Student: The target is lipoprotein NlpI from Enterobacteriaceae: MPEVFNYLGIYLTQAGNFDAAYEAFDSVLELDPTYNYAHLNRGIALYYGGRAKLAQDDLLAFYQDDPNDPFRSLWLYIAERKLDEKRALEALRERLNKSDKEQWGWNIVEFYLGDISEKELMTRLKQTQRITPRSLSISVKPTSI

The starting design is a 63-residue minibinder: MDEIDLDLIYLIVKSKLENNPDSPEALEALEKAYKEVKSGKKSDKEFIKEVFYIFFEILQGLQ

How does it sit on the target?

Tutor: None of these binders has been made or assayed, so every structure and outcome is a prediction. Helices 1 and 3 form most of the interface. On helix 1, Leu8, Leu11 and Ile12 cover a hydrophobic patch that includes target Phe71, Leu74, Trp75, Ile78, Ile108 and Tyr112. On either side are salt bridges, from binder Asp5 to target Arg81 and from binder Lys16 to target Asp69. On helix 3, Phe52, Phe55 and Phe56 gather around target Ile44. This design is our first reference.

Student: What happens with the binder mutations I9F, E31D and F52L?

Tutor: They give a predicted loss. In the reference, Phe52 rests against target Ile44 and Tyr48, Ile9 only grazes the target, and Glu31 on helix 2 has no stable partner. Leucine may fill the ring's space less well, but this candidate cannot be placed reliably, so that is only an inference.

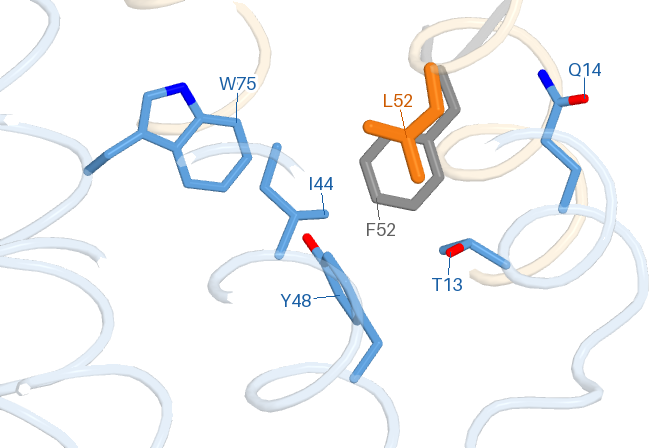
F52L is shown near target Ile44 and Tyr48, with the old side chain gray, the new one orange and target residues blue. Throughout, dashed lines are the polar contacts of just the one model drawn; the text counts only contacts that most of the models share.

Student: What about M1K, K16R and K35D?

Tutor: This is also a predicted loss. Binder Met1 lies against target Tyr48, Lys16 meets target Asp69 and Phe71, and Lys35 makes no lasting contact. Arginine could in principle keep the salt bridge, but without a dependable pose the cause stays open.

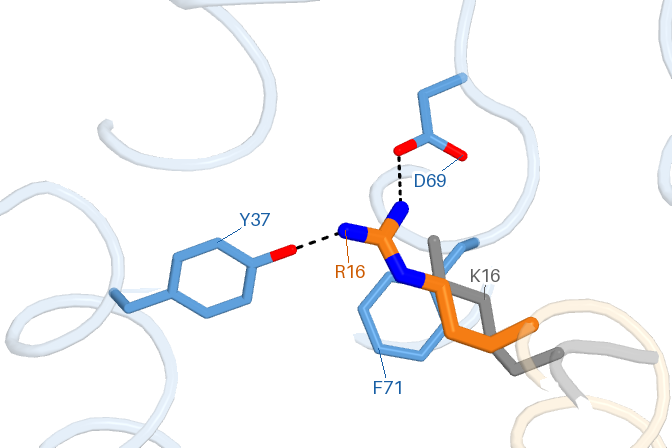
K16R is shown with target Tyr37, Asp69 and Phe71.

Student: And M1I, I12V and Q60E?

Tutor: A loss is predicted again. All three alter contact residues: Met1 at target Tyr48, Ile12 at target Phe71, Leu74 and Trp75, and Gln60, which hydrogen-bonds to target Asn41. The candidate's placement is uncertain, and no single mutation can be blamed.

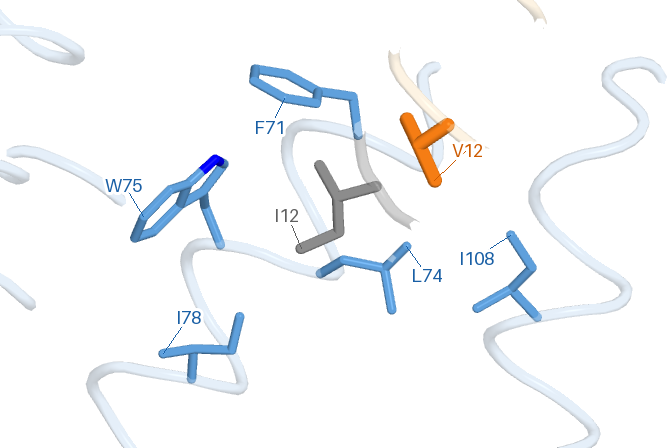
I12V appears beside target Phe71, Leu74 and Trp75.

Student: How do K38R and E57V fare?

Tutor: They bring a predicted loss, so the starting design remains the reference. Lys38 on helix 2 has no regular partner, and Glu57 on helix 3 merely brushes target Gln14. No clear pose emerges, and the old contacts do not explain the result.

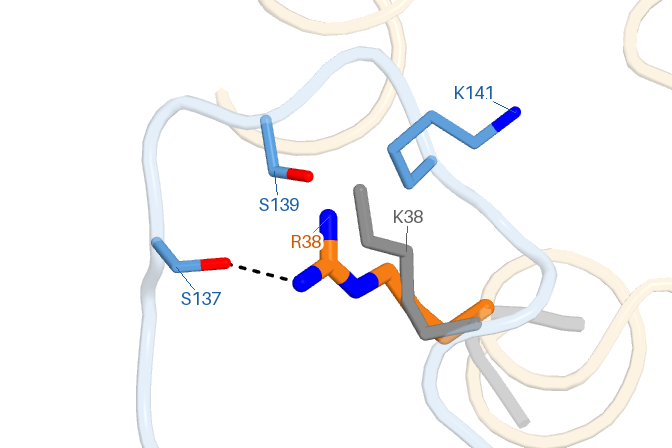
K38R is drawn with target Ser137, Ser139 and Lys141.

Student: What do I4V, D7Q, E18S and L59Y do?

Tutor: They produce a large predicted gain and become part of the reference. On helix 1, Val4 reaches target Arg81, where isoleucine had no consistent contact. Gln7 hydrogen-bonds to target Tyr112, which the shorter aspartate hardly reached, and Ser18 replaces packing against target Gln129 with a hydrogen bond. On helix 3, Tyr59 settles against target Tyr37 and Leu40, whereas leucine had no settled partner. Longer reach at positions 7 and 59 plausibly helps, but the binder also shifts, and the credit belongs to the group.

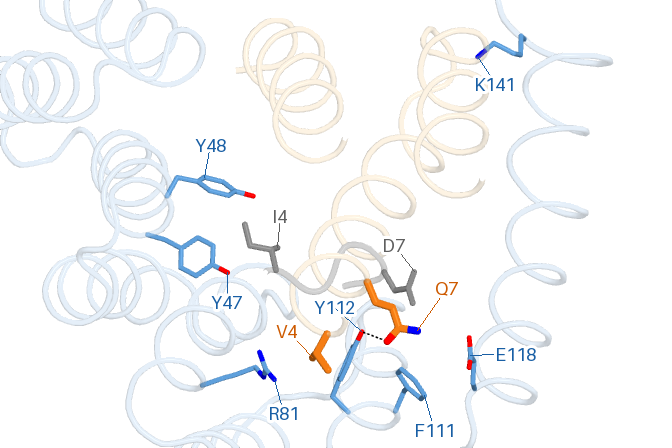
D7Q and I4V are shown with target Arg81 and Tyr112.

Student: Suppose we add E36D and F56Q?

Tutor: The result is a large predicted loss. Binder position 36 stays off the interface. Phe56 covers target Ile10, Gln14 and Ile44, while Gln56 keeps only Ile10 and the pose moves. Reduced hydrophobic cover may be costly with these particular neighbours on helix 3, though the pair does not isolate it.

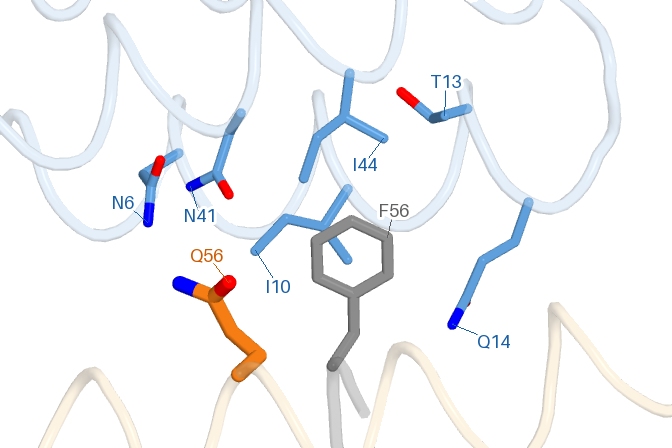
F56Q appears with target Ile10, Gln14 and Ile44.

Student: What comes of S15E and Q60L?

Tutor: Another large predicted loss. The small Ser15 fits against target Phe71 and Trp104, whereas Glu15 lies against target Gly105 and Ile108 in a shifted pose. Binder position 60 touches target Tyr7 either way. A charged group in such nonpolar surroundings is a likely cost.

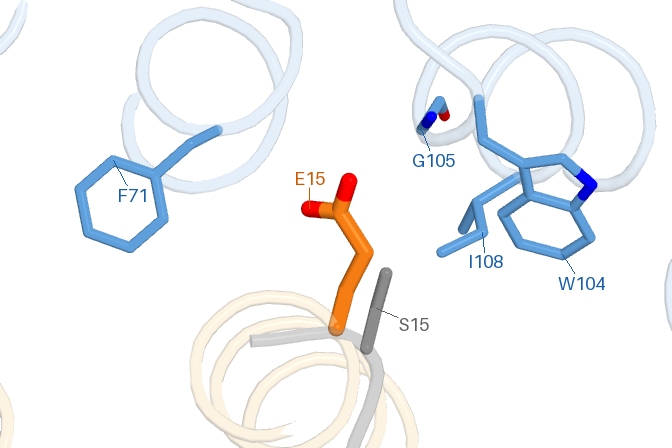
S15E is drawn among target Phe71, Trp104, Gly105 and Ile108.

Student: How about V4D, Q7V, I48W and K49N?

Tutor: The predicted loss is large here too. Val7 cannot make glutamine's side-chain hydrogen bond to target Tyr112, and Asp4 trades packing against target Arg81 for a backbone hydrogen bond. Trp48 extends from target Tyr48 to Ile44 and Trp75, while binder position 49 stays marginal. As the pose shifts, binder Asp2 and Asp5 lose salt bridges to target Arg81 and Lys82, respectively. The broken polar contacts may outweigh the added packing.

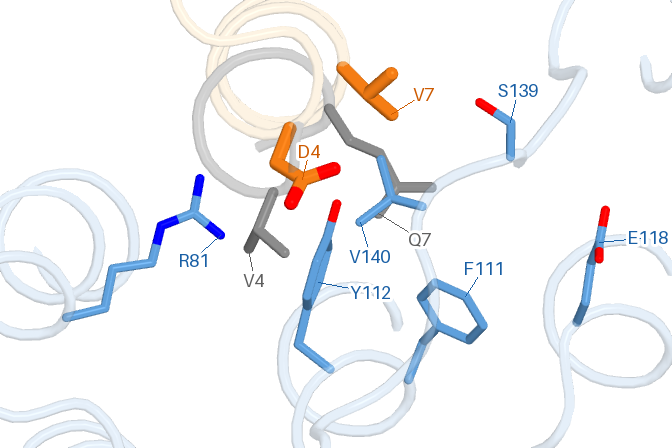
Q7V and V4D are shown near target Arg81, Tyr112 and Val140.

Student: And I12A, V13T and I58V?

Tutor: This candidate earns a predicted gain and becomes the reference. Ala12 keeps target Phe71 and Leu74 but gives up Trp75. Thr13 now skims target Phe71, and binder position 58 remains out of contact. The binder resettles, with Lys16 bridging to target Asp69 and Asn19 hydrogen-bonding to target Gln103, though some packing elsewhere goes. Perhaps less bulk lets helix 1 seat those polar partners better.

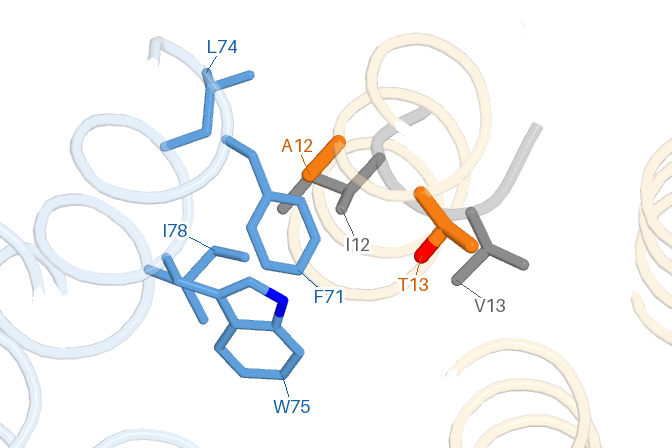
I12A and V13T appear with target Phe71, Leu74 and Trp75.

Student: What is the effect of K14L and L62I?

Tutor: Predicted binding is essentially unchanged, so neither is kept. Leu14 leans on target Trp104 as lysine did, suggesting that a hydrocarbon chain is enough there. Ile62, in the binder's tail, retains leucine's packing and backbone hydrogen bond with target Tyr7.

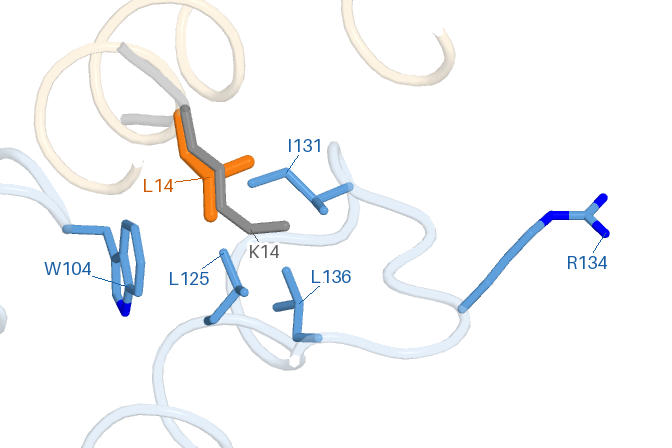
K14L is shown beside target Trp104 and Leu125.

Student: What if F55I is paired with F56Q?

Tutor: That yields a predicted gain, and both are carried forward. Phe55 lay against target Tyr37, Leu40 and Phe71, while Ile55 meets Phe71 and Trp75. Gln56 leaves target Tyr7, keeps Ile10 and adds a hydrogen bond to Asn41, which binder Gln60 releases. Meanwhile, binder Tyr59 picks up target Leu40, Phe62 and Phe71, possibly using room freed at position 55. F56Q was part of a large predicted loss earlier, so its effect may depend on the surrounding sequence.

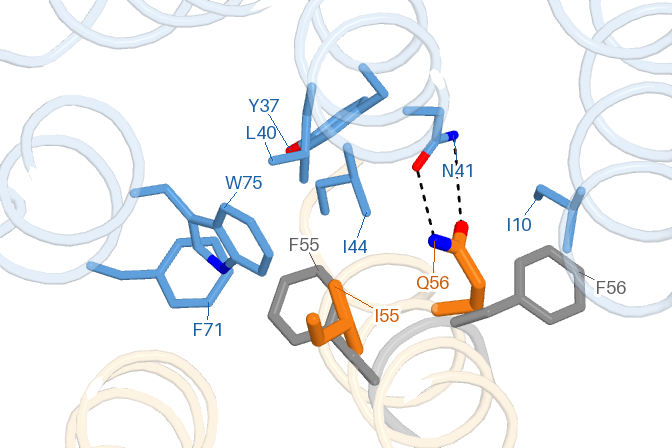
F55I and F56Q are drawn with target Ile10, Asn41, Phe71 and Trp75.

Student: How do L8W, F52Y and Y53E compare?

Tutor: They show a large predicted loss. Trp8 keeps leucine's partners, target Tyr77, Ile78 and Tyr112, and adds Leu74, but touching more need not mean fitting better. Tyr52 holds target Ile10 and Ile44 while losing Thr13 and Gln14, and binder position 53 stays peripheral. The bulky indole or the added hydroxyl could disturb a close fit.

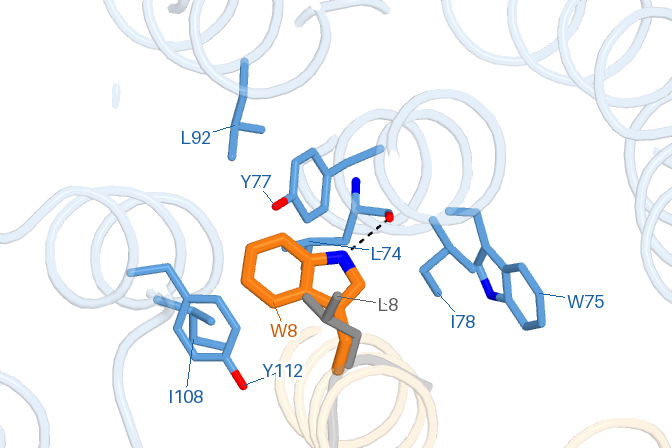
L8W appears among target Leu74, Tyr77, Ile78 and Tyr112.

Student: What about V4H, D5W, N19H and P21Q?

Tutor: A large loss is predicted, with no trustworthy pose. In the reference, Asp5 forms salt bridges with target Arg81 and Lys82 and a hydrogen bond with Tyr47. Binder Val4 touches target Arg81 and Thr143, Asn19 bonds to target Gln103, and the loop residue Pro21 has no fixed partner. Tryptophan cannot replace aspartate's charge, making D5W a reasonable suspect.

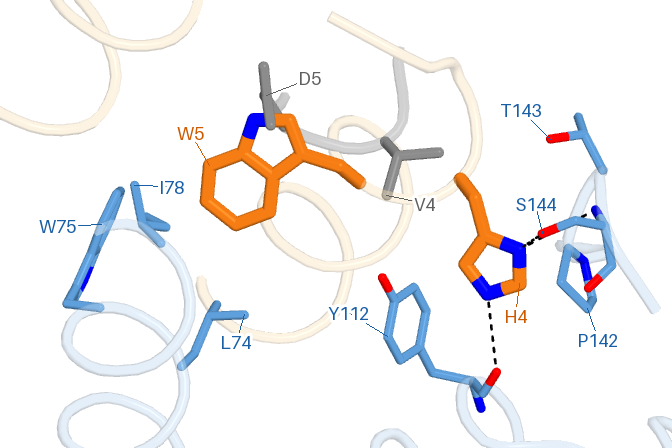
D5W and V4H are shown with target Ile78, Tyr112 and Thr143.

Student: And M1F, L8A, K16R and E31D?

Tutor: These also come out as a large predicted loss. Ala8 still meets target Ile78 and Tyr112 but no longer Tyr77, and Asp31 loses glutamate's contact with target Leu136. Phe1 adds target Tyr47 to Tyr48. Arg16 keeps the bridge to target Asp69 and bonds to Tyr37, but approaches the positive target Arg72. An underfilled patch and charge repulsion could both contribute.

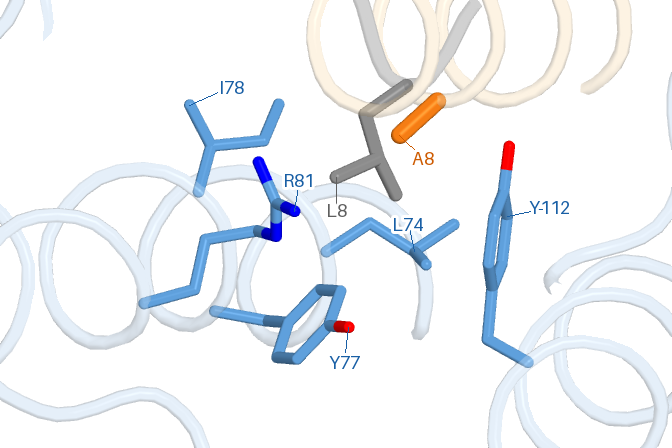
L8A is drawn near target Tyr77, Ile78 and Tyr112.

Student: Where do V4I, N19Q, Y59F and L62S lead?

Tutor: The prediction is about level, and the reference stands. Ile4 keeps target Arg81 but not Thr143, Gln19 touches target Gln103 without the hydrogen bond, and binder position 62 stays uninvolved. Phe59 only brushes target Tyr37 and Phe71, where tyrosine sat closely. The contacts do not explain why this costs so little.

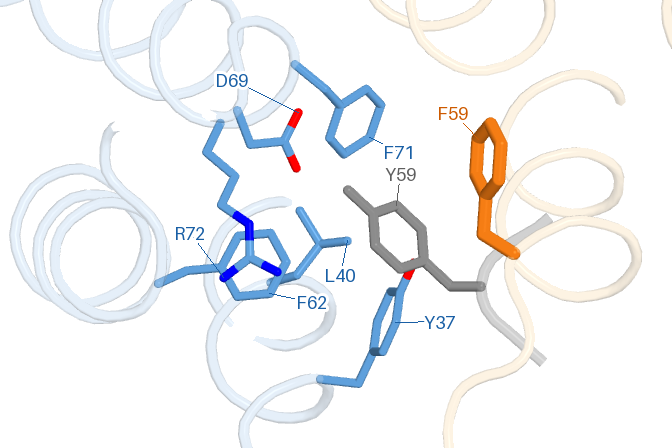
Y59F appears with target Tyr37, Leu40, Phe62 and Phe71.

Student: What happens with D5Q, L8W and Y59W?

Tutor: They give a large predicted loss. Gln5 lacks the charge that pairs with target Arg81 and Lys82. The tryptophans add bulk where Leu8 meets target Ile78 and where Tyr59 meets target Leu40. Lost charge pairing and crowding are plausible causes, but the pose is too uncertain to confirm either.

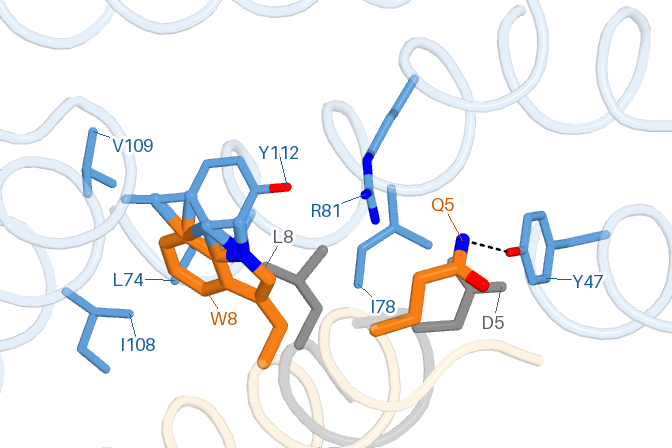
L8W and D5Q are shown with target Tyr47, Ile78, Arg81 and Tyr112.

Student: Which design is best overall?

Tutor: The one carrying I4V, D7Q, I12A, V13T, E18S, F55I, F56Q, I58V and L59Y, a large predicted gain over the start, with a confidently modelled interface: MDEVDLQLIYLATKSKLSNNPDSPEALEALEKAYKEVKSGKKSDKEFIKEVFYIIQEVYQGLQ

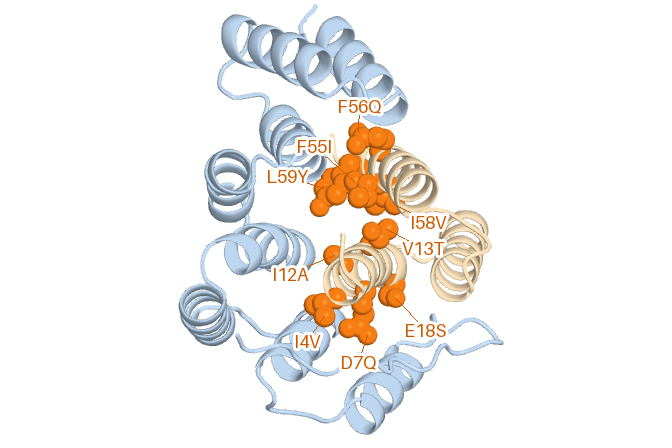
The whole final complex shows the target in pale blue and the binder in pale orange, with side chains that differ from the start as orange spheres.

Student: So what does this target want from a binder?

Tutor: The predictions favor a helix 1 with modest hydrophobic side chains in the middle: Leu8 against target Tyr77, Ile78 and Tyr112, Leu11 against target Ile108, and Ala12 against target Phe71 and Leu74. Around them they favor matched polar groups: acidic Asp2 and Asp5 for target Arg81 and Lys82, Lys16 for target Asp69, Gln7 for target Tyr112, and a small Ser15 beside target Trp104.

On helix 3, they favor Phe52 over target Ile10 and Ile44, Ile55 together with Gln56, and an aromatic ring at position 59, where tyrosine and phenylalanine appear in comparably good candidates.

They disfavor candidates that remove the charge at binder position 5, put tryptophan or alanine at 8, put glutamate at 15, or replace Lys16 or Phe52. Because these mutations all came with others, each warning is an inference from a combination.